# Shaping an antibody Fv against PDS5 B-B

The target is a segment of sister chromatid cohesion protein PDS5 B-B from Pancrustacea. Its binding site combines a loop near the N-terminus with a neighboring helical surface.

Target sequence: MGRGDNLTILYPPGCREVTEDVGPDELIRRLKTLAHTLQSMGQDDGAYQEYIPLAMHIADDFFLSYASRDVQLLIACCIADVLRVYAPEAPYKDPPQVKTIFMFLIKQLGGLKDPKDRH

Starting Fv: VH: QVQLQQSGAELVKPGASVKLSCTPSGFTFTGVYVQWVKQRPEQGLEWIGRIIPRNGDTKYDPKFQGKATITADTSSNTAYLQLSSLTSEDTAVYYCASGPLTYKELYIMFYWGQGTTVTVSS VL: DIEMTQSPSSLGVSVGEKVTMSCKSSQNLYFKYLEKNLLAWYQQKPGQSPKLLIYWASTRASGVPDRFTGTGSGTDFTLTISSVKAEDLAVYYCQQSLRVPFTFGAGTKLELK

This is the structural model for those sequences.
Amino acid sequence: MGRGDNLTILYPPGCREVTEDVGPDELIRRLKTLAHTLQSMGQDDGAYQEYIPLAMHIADDFFLSYASRDVQLLIACCIADVLRVYAPEAPYKDPPQVKTIFMFLIKQLGGLKDPKDRH
Amino acid sequence: QVQLQQSGAELVKPGASVKLSCTPSGFTFTGVYVQWVKQRPEQGLEWIGRIIPRNGDTKYDPKFQGKATITADTSSNTAYLQLSSLTSEDTAVYYCASGPLTYKELYIMFYWGQGTTVTVSS
Amino acid sequence: DIEMTQSPSSLGVSVGEKVTMSCKSSQNLYFKYLEKNLLAWYQQKPGQSPKLLIYWASTRASGVPDRFTGTGSGTDFTLTISSVKAEDLAVYYCQQSLRVPFTFGAGTKLELK
């Protein structure tokens, strides 16, 4: 770990780094910005290839197992938008990783009482 | 072909500031990153920091926080390194280095400028 | 910060000899999102700017002769010159680009005996 992890990951303009060192409240704020930015991305923009490492980073075990429900829901939103942006291909290629992400998304959807929260 | 043209040598007094320039050619300025490296006489290479000209995002080695300021001007396709409160420890050759803003090759120093010698003397 | 340790600090050789030099990092340089070790080697000849030789630990940059070979992974990396030429006399630096600050090793100076 490092300060903000400082990994060689490119973030979209306006997005700040999301790392293990960020406190829960600030992490939520940064994830909201990232989720909003990802939501605005269209499927037809080939320019988003530079964010493939970011897409993989937000699906890391640290985030998928984060204790805060708000964080987990925001991560799920980010991952859902990643899947939409890169469709029909996903940046998640490793079979164990794909299984973990799939089970995570099912768990988060199973926890939703109002379908509007997902859309 | 890619070239990084750096500004000429500087002779400056202690306590002053200096602003060095680096102008890449042969690729689109908003499609690259620019990094700065210091080399004191008979010493090795020190990474100072980098900028992404497309959005102005910077990162620095903490050792250079407050000493170095990296900027980019997309209207002139030029990156700058400003060094403040100069001391004899700042006497060095300063290189800019660059490469394409691609996720696979990010921050690899594919191209180097010729270097700018800064001499701080009283 | 990731500390980069190069050895030896200098190395005397004759033209035609095989040489190896070591670069060790204080942290694993494997970047799982690219499946690459983010380690590069640079050559700096006297009076010249550094020049990229190897990136991703083992990939030769364009125009670099095949006598230069990078190997290693994780924390241990080696640059090998299979048959040294007079033009290879330089200081060789490794650098990690996994985490800011992107630190260099102190260099290995290759000299003629």

All structures and outcomes here are computed, so every verdict on binding is a prediction from a modeled interface, not a measurement.

HC and LC mark the antibody's heavy and light chains, and residues without either label belong to the target. Numbering is sequential along each chain and follows no antibody scheme.

At the outset, CDR-L3 runs along Asn6, Leu7 and Thr8, while CDR-L1 and CDR-H3 reach the helical surface around Pro53. Salt bridges join HC Arg54 to Glu50, HC Lys59 to Glu17 and LC Lys32 to Asp60. Each candidate is built on, and compared with, the best design so far, called the working design.

## CDR-L1 and the surrounding loops

The first candidate, LC Y33I/R99K/F102Y, is predicted to diminish binding sharply. In the starting design, LC Tyr33 lies against Ile9, Pro53, Met56 and His57 and hydrogen-bonds to His57. LC Arg99 rests on Leu7, and LC Phe102 grazes Thr8. Isoleucine offers neither tyrosine's ring nor its hydroxyl, but the candidate has no reliable modeled pose, and the three swaps cannot be judged separately.

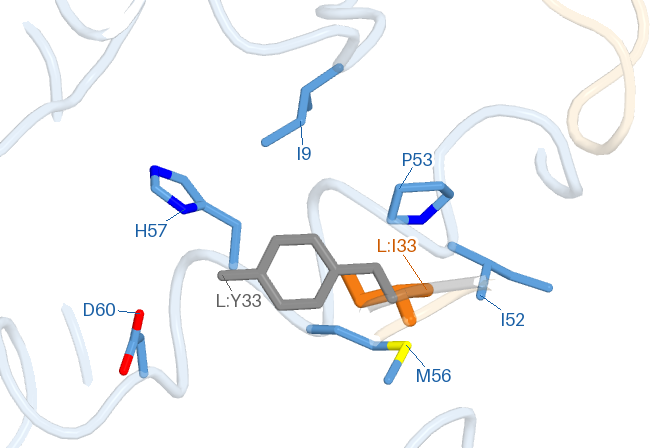
LC Y33I is overlaid on the earlier pose near Ile9, Pro53, Met56 and His57, with the old side chain gray, the new one orange and target residues blue. Dashes in these pictures mark polar contacts in a single prediction; some don't hold up in repeat predictions, and the text doesn't count them.

LC F31L is predicted to be very harmful. LC Phe31 only brushes Leu7, Thr8, Ile9 and Pro53, yet with leucine the complex can no longer be modeled with confidence. Such light contacts do not explain the loss, though the ring may help hold CDR-L1 in shape.

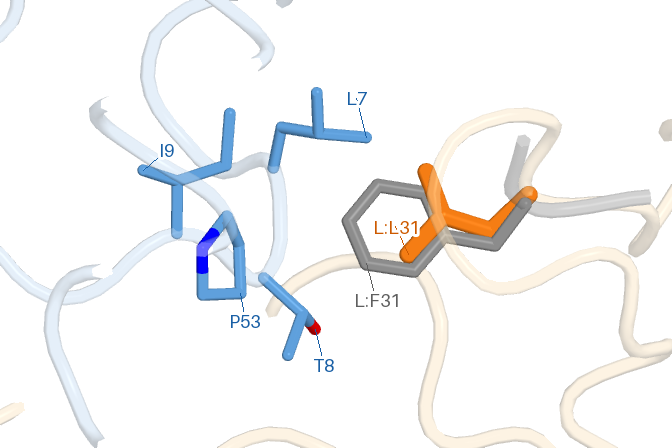
LC F31L is shown with Leu7, Thr8, Ile9 and Pro53.

Combining HC K59L with LC F31L/S97I is also expected to diminish binding greatly. Leucine cannot keep the HC Lys59 salt bridge to Glu17, and isoleucine adds bulk where the LC Ser97 backbone hydrogen-bonds to Thr8. No dependable pose emerges. Since LC F31L does this much alone, the result says little about the other two swaps.

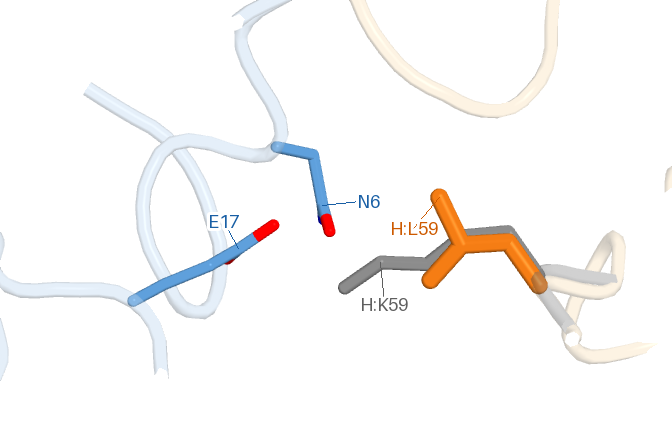
HC K59L is overlaid on the earlier pose beside Asn6 and Glu17.

With LC Y33P, predicted binding falls steeply and the Fv's placement becomes uncertain. Proline has little reach across the Ile9, Pro53, Met56 and His57 patch and no side-chain group to bond with His57. It may also distort the loop backbone.

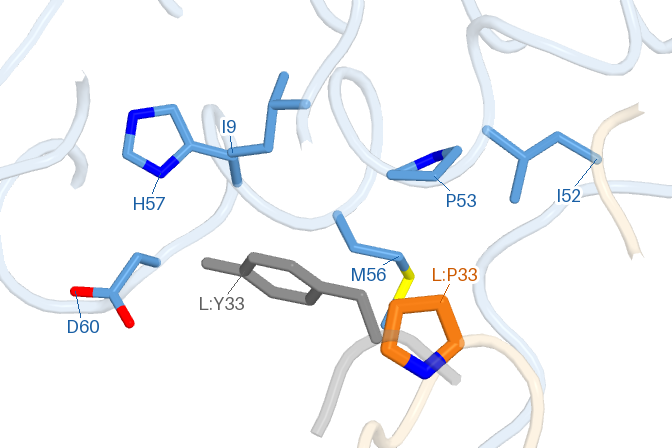
LC Y33P is shown with Ile9, Pro53, Met56 and His57.

## CDR-H3 at Thr8

HC L106E is predicted to be harmful. The leucine sits against Thr8, whereas the glutamate only skims Thr8 and Pro53. HC Ile52 gains contact with Leu10, LC Arg99 with Asn6 and LC Phe102 with Thr8, but LC Leu98 loses a backbone hydrogen bond to Thr8. A carboxylate is costly to strip of water and probably suits this spot less well than a nonpolar side chain.

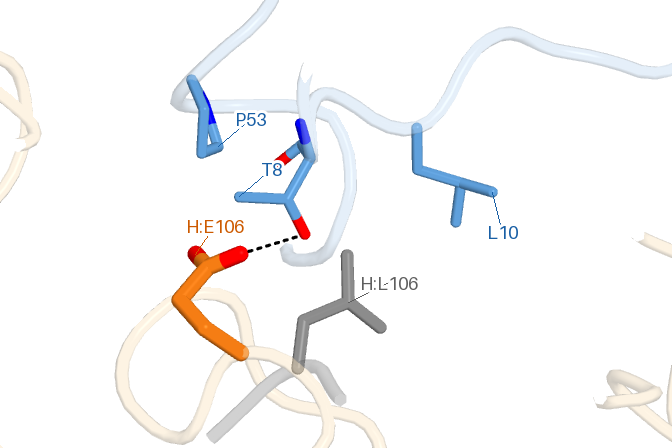
HC L106E is shown with Thr8, Leu10 and Pro53.

## The patch around Met56 and His57

LC Y33D is predicted to diminish binding severely, and it yields no trustworthy pose. Aspartate can accept hydrogen bonds, but it is much shorter than tyrosine. It would also bring a negative charge to a largely nonpolar patch with Asp60 nearby.

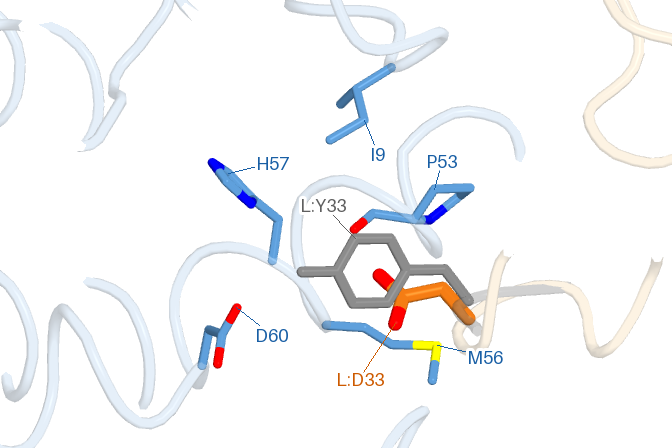
LC Y33D is overlaid on the earlier pose near Ile9, Pro53, Met56, His57 and Asp60.

The prediction for LC Y33L is likewise a large loss of binding. Leucine should suit the nonpolar character of Ile9, Pro53 and Met56, yet no convincing complex forms. Hydrophobicity alone seems insufficient, which points to tyrosine's flat ring, its bond to His57, or both.

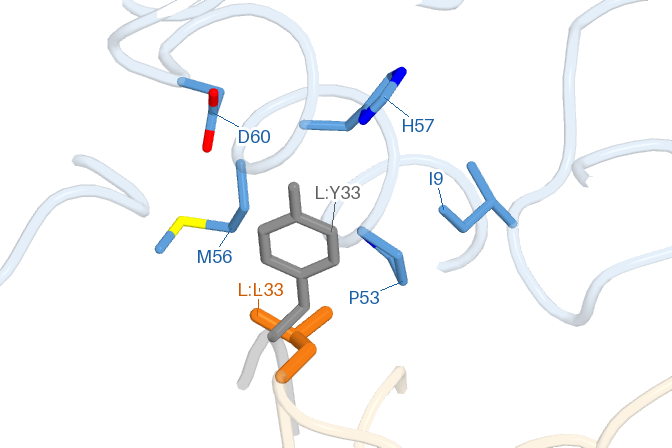
LC Y33L is shown with Ile9, Pro53, Met56, His57 and Asp60.

LC Y33A/L98I/V100I is expected to be strongly harmful. Alanine removes nearly all of the tyrosine side chain. The other swaps alter the strand-like pairing in CDR-L3, where LC Leu98 touches Leu7 and bonds backbone to backbone with Thr8, and LC Val100 does the same with Asn6. Position 33 is the natural suspect, but the pose is unresolved and no swap is isolated.

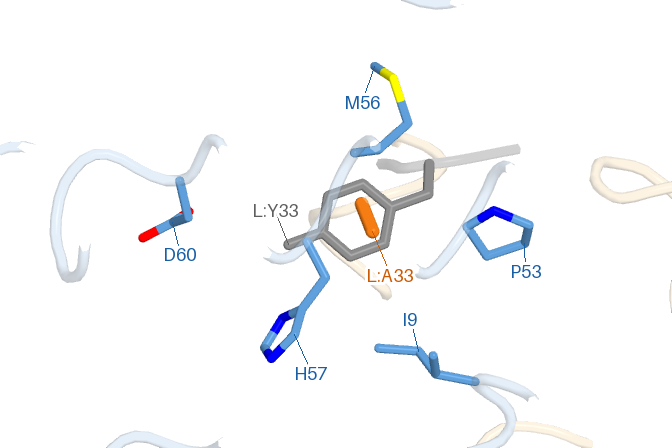
LC Y33A is shown with Ile9, Pro53, Met56, His57 and Asp60.

## Aromatic side chains along the N-terminal loop

LC F102Y is predicted to boost binding. Where phenylalanine merely grazes Thr8, tyrosine forms a hydrogen bond to it. The swap keeps the ring and adds a hydroxyl within reach of a polar partner, the likely source of the gain. This becomes the working design, and it suggests that the first candidate's loss came from its other swaps.

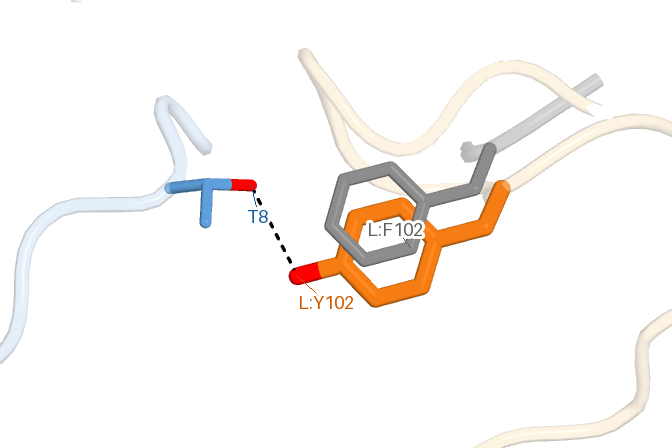
LC F102Y is shown beside Thr8.

LC F31Y is predicted to be harmless, with no clear gain. In the working design the phenylalanine contacts Leu7 and Ile9, while tyrosine contacts Leu7 and Thr8 and hydrogen-bonds to the Thr8 backbone. LC Tyr33 gains a bond to Asp60 and LC Arg99 touches Asn6, but hydrogen bonds from HC Lys59 to Asn6 and from LC Arg99 to the Asp5 backbone disappear. These changes may cancel, and the swap is not kept.

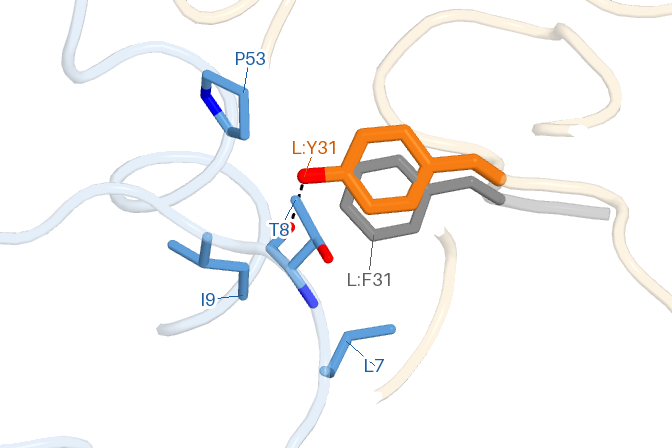
LC F31Y is shown with Leu7, Thr8, Ile9 and Pro53.

HC Y107F leaves predicted binding about the same. Phenylalanine keeps the contact with Thr8 and adds Leu10, so the hydroxyl appears dispensable. LC Phe31 picks up Pro53, while the same hydrogen bonds to Asn6 and Asp5 drop out. The working design is unchanged.

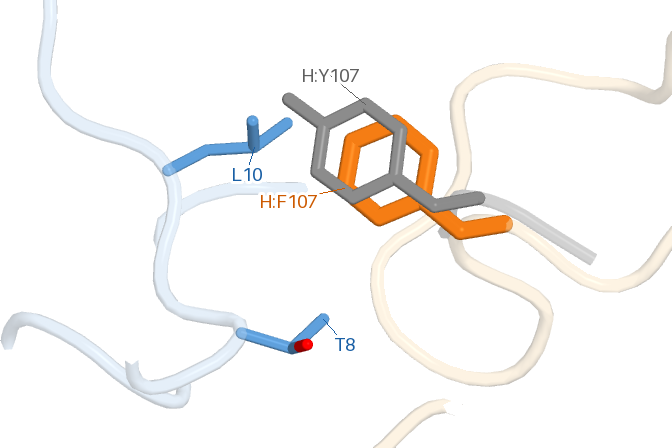
HC Y107F is shown with Thr8 and Leu10.

## The heavy chain across Leu10 and the helix

Together, HC L101I/Y103L and LC R99G are predicted to diminish binding heavily. HC Leu101 meets Leu10, and HC Tyr103 covers Gln49, Glu50, Ile52 and Pro53. LC Arg99, in the working design, touches Arg3 and Leu7 and bonds to the backbone of Arg3 and Asp5. The swaps change branching, remove a ring and delete a long side chain. Without a credible pose, the share of each is unknown.

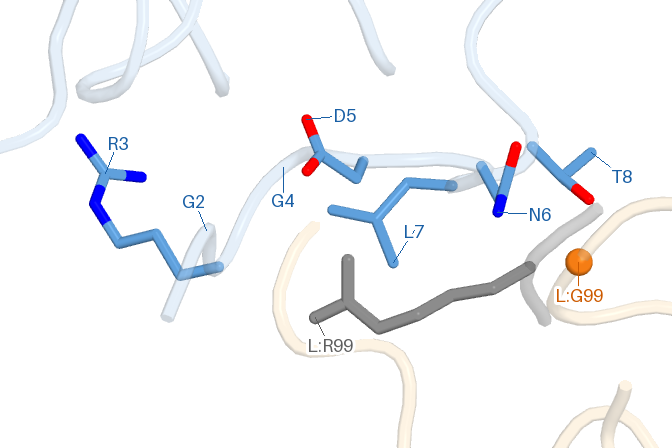
LC R99G is shown along the target's Gly2 to Thr8 stretch.

HC Y103W/Y107F with LC F31Y is predicted to be helpful. Tryptophan keeps the contacts with Gln49, Glu50, Ile52 and Pro53 and extends to Met56. As before, HC Phe107 spans Thr8 and Leu10, and LC Tyr31 bonds to the Thr8 backbone. LC Tyr33 now also touches and hydrogen-bonds to Asp60. In exchange, HC Leu101 leaves Leu10, and the bonds from HC Arg54 to Tyr51 and HC Lys59 to Asn6 are lost.

The larger ring is a plausible source of the gain, since the other two swaps are neutral individually. It is not tried alone, however, so they may act together. All three join LC F102Y in the working design.

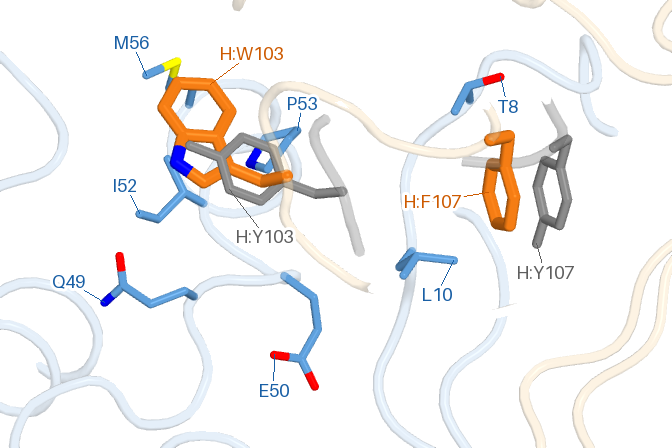
HC Y103W/Y107F is shown with Thr8, Leu10, Gln49, Glu50, Ile52, Pro53 and Met56.

For HC I52E, the prediction is a large drop in binding. This CDR-H2 isoleucine rests on Leu10, which glutamate hardly reaches. HC Phe107 also loses Leu10, HC Trp103 loses Met56, and the HC Arg54 salt bridge to Glu50 breaks. New contacts, including HC Arg54 with Pro13 and HC Leu101 with Leu10, do not compensate. A charge beside Leu10 probably unsettles the surrounding heavy-chain interface.

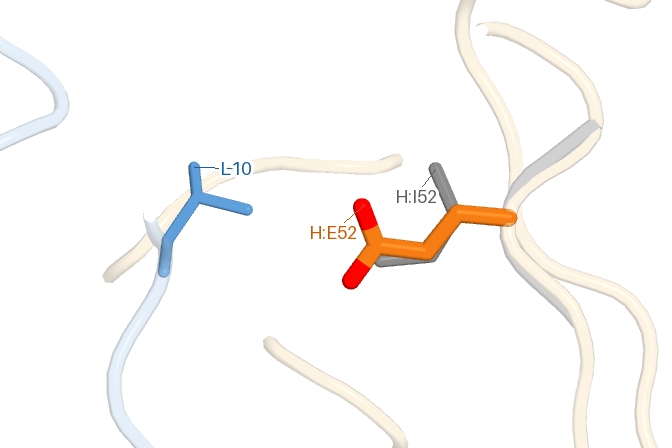
HC I52E is shown beside Leu10, with the old binder overlaid on the new pose.

## CDR-L1 and CDR-L3 across the site

LC Y31V is predicted to be highly harmful and leaves the pose in doubt. Valine is probably too short to match tyrosine's contacts with Leu7 and Thr8, and its side chain cannot bond to the Thr8 backbone. Phenylalanine manages without that bond while leucine does not fare well here, so the ring seems to be what matters.

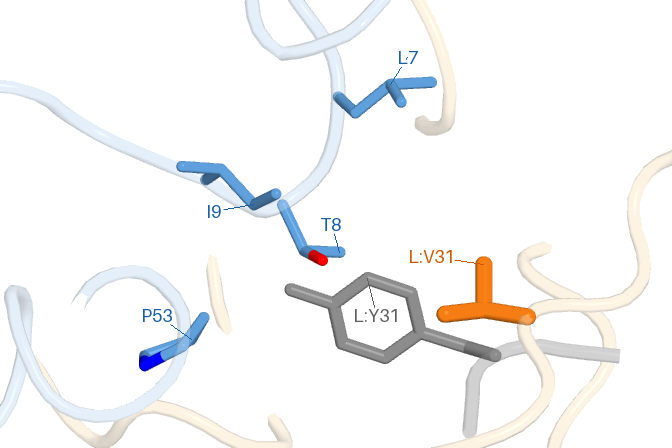
LC Y31V is shown with Leu7, Thr8, Ile9 and Pro53.

HC L106V with LC S97G/V100L is expected to diminish binding substantially. Valine shortens a side chain that now spans Thr8 and Leu10. LC Ser97 and LC Val100 bond through their backbones to Thr8 and Asn6, so those bonds could survive in principle, but glycine's flexibility or leucine's bulk may shift the loop. The model settles on no firm pose, and the cause remains open.

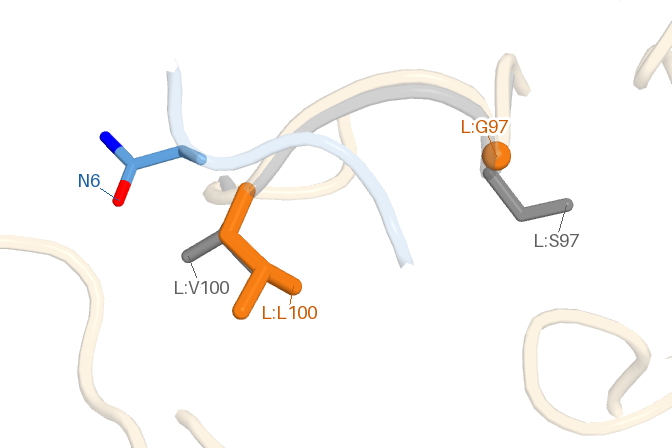
LC S97G/V100L is overlaid on the earlier pose near Asn6.

LC Y33M brings a major decline in predicted binding. Methionine still lies against Ile9, Pro53, Met56 and His57, but it loses contact with Asp60 and the hydrogen bonds to His57 and Asp60. The heavy chain shifts too, gaining contacts at Tyr48 and Tyr51 while losing the Glu17 salt bridge and some packing at Glu50 and Leu10. Covering the patch is apparently not enough without tyrosine's rigid ring and hydroxyl.

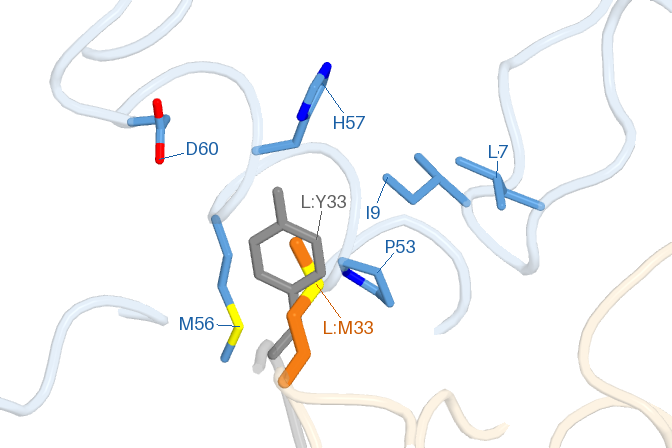
LC Y33M is shown with Ile9, Pro53, Met56, His57 and Asp60.

## What the target asks of a binder

The best design overall carries HC Y103W/Y107F and LC F31Y/F102Y. It is predicted to bind far better than the starting Fv, with a confidently modeled interface.

Final Fv: VH: QVQLQQSGAELVKPGASVKLSCTPSGFTFTGVYVQWVKQRPEQGLEWIGRIIPRNGDTKYDPKFQGKATITADTSSNTAYLQLSSLTSEDTAVYYCASGPLTWKELFIMFYWGQGTTVTVSS VL: DIEMTQSPSSLGVSVGEKVTMSCKSSQNLYYKYLEKNLLAWYQQKPGQSPKLLIYWASTRASGVPDRFTGTGSGTDFTLTISSVKAEDLAVYYCQQSLRVPYTFGAGTKLELK

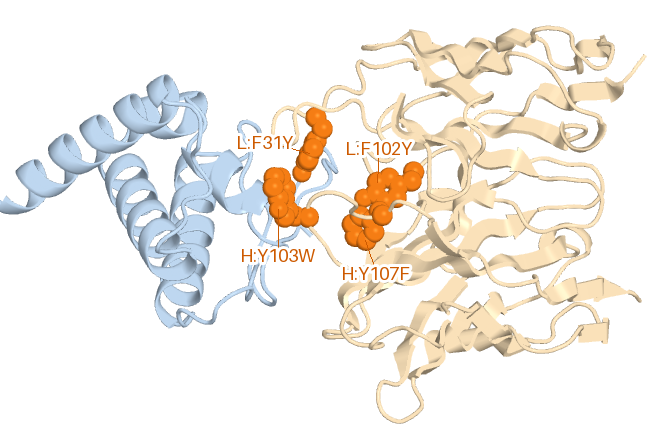
The whole final complex is shown with the target pale blue, the binder pale orange and the side chains that differ from the start as orange spheres.

On the helical surface, the predictions favor aromatic side chains. LC Tyr33 covers Ile9, Pro53 and Met56 while bonding to His57 and Asp60, and no replacement tried is tolerated. HC Trp103 spans the face from Gln49 to Met56, though its benefit is seen only in combination.

Along the N-terminal loop, they favor a ring at LC 31, either phenylalanine or tyrosine, and tyrosine at LC 102 to bond with Thr8. Around Thr8 and Leu10, they favor nonpolar residues at HC 52 and HC 106, and accept either ring at HC 107. The final model also retains the CDR-L3 backbone pairing with Asn6 and Thr8, with salt bridges to Asp5, Glu17, Glu50 and Asp60, although no single swap tests these directly.

The changes to avoid are replacing LC Tyr33, trading the ring at LC 31 for an aliphatic side chain, and placing acidic residues at HC 52 or HC 106.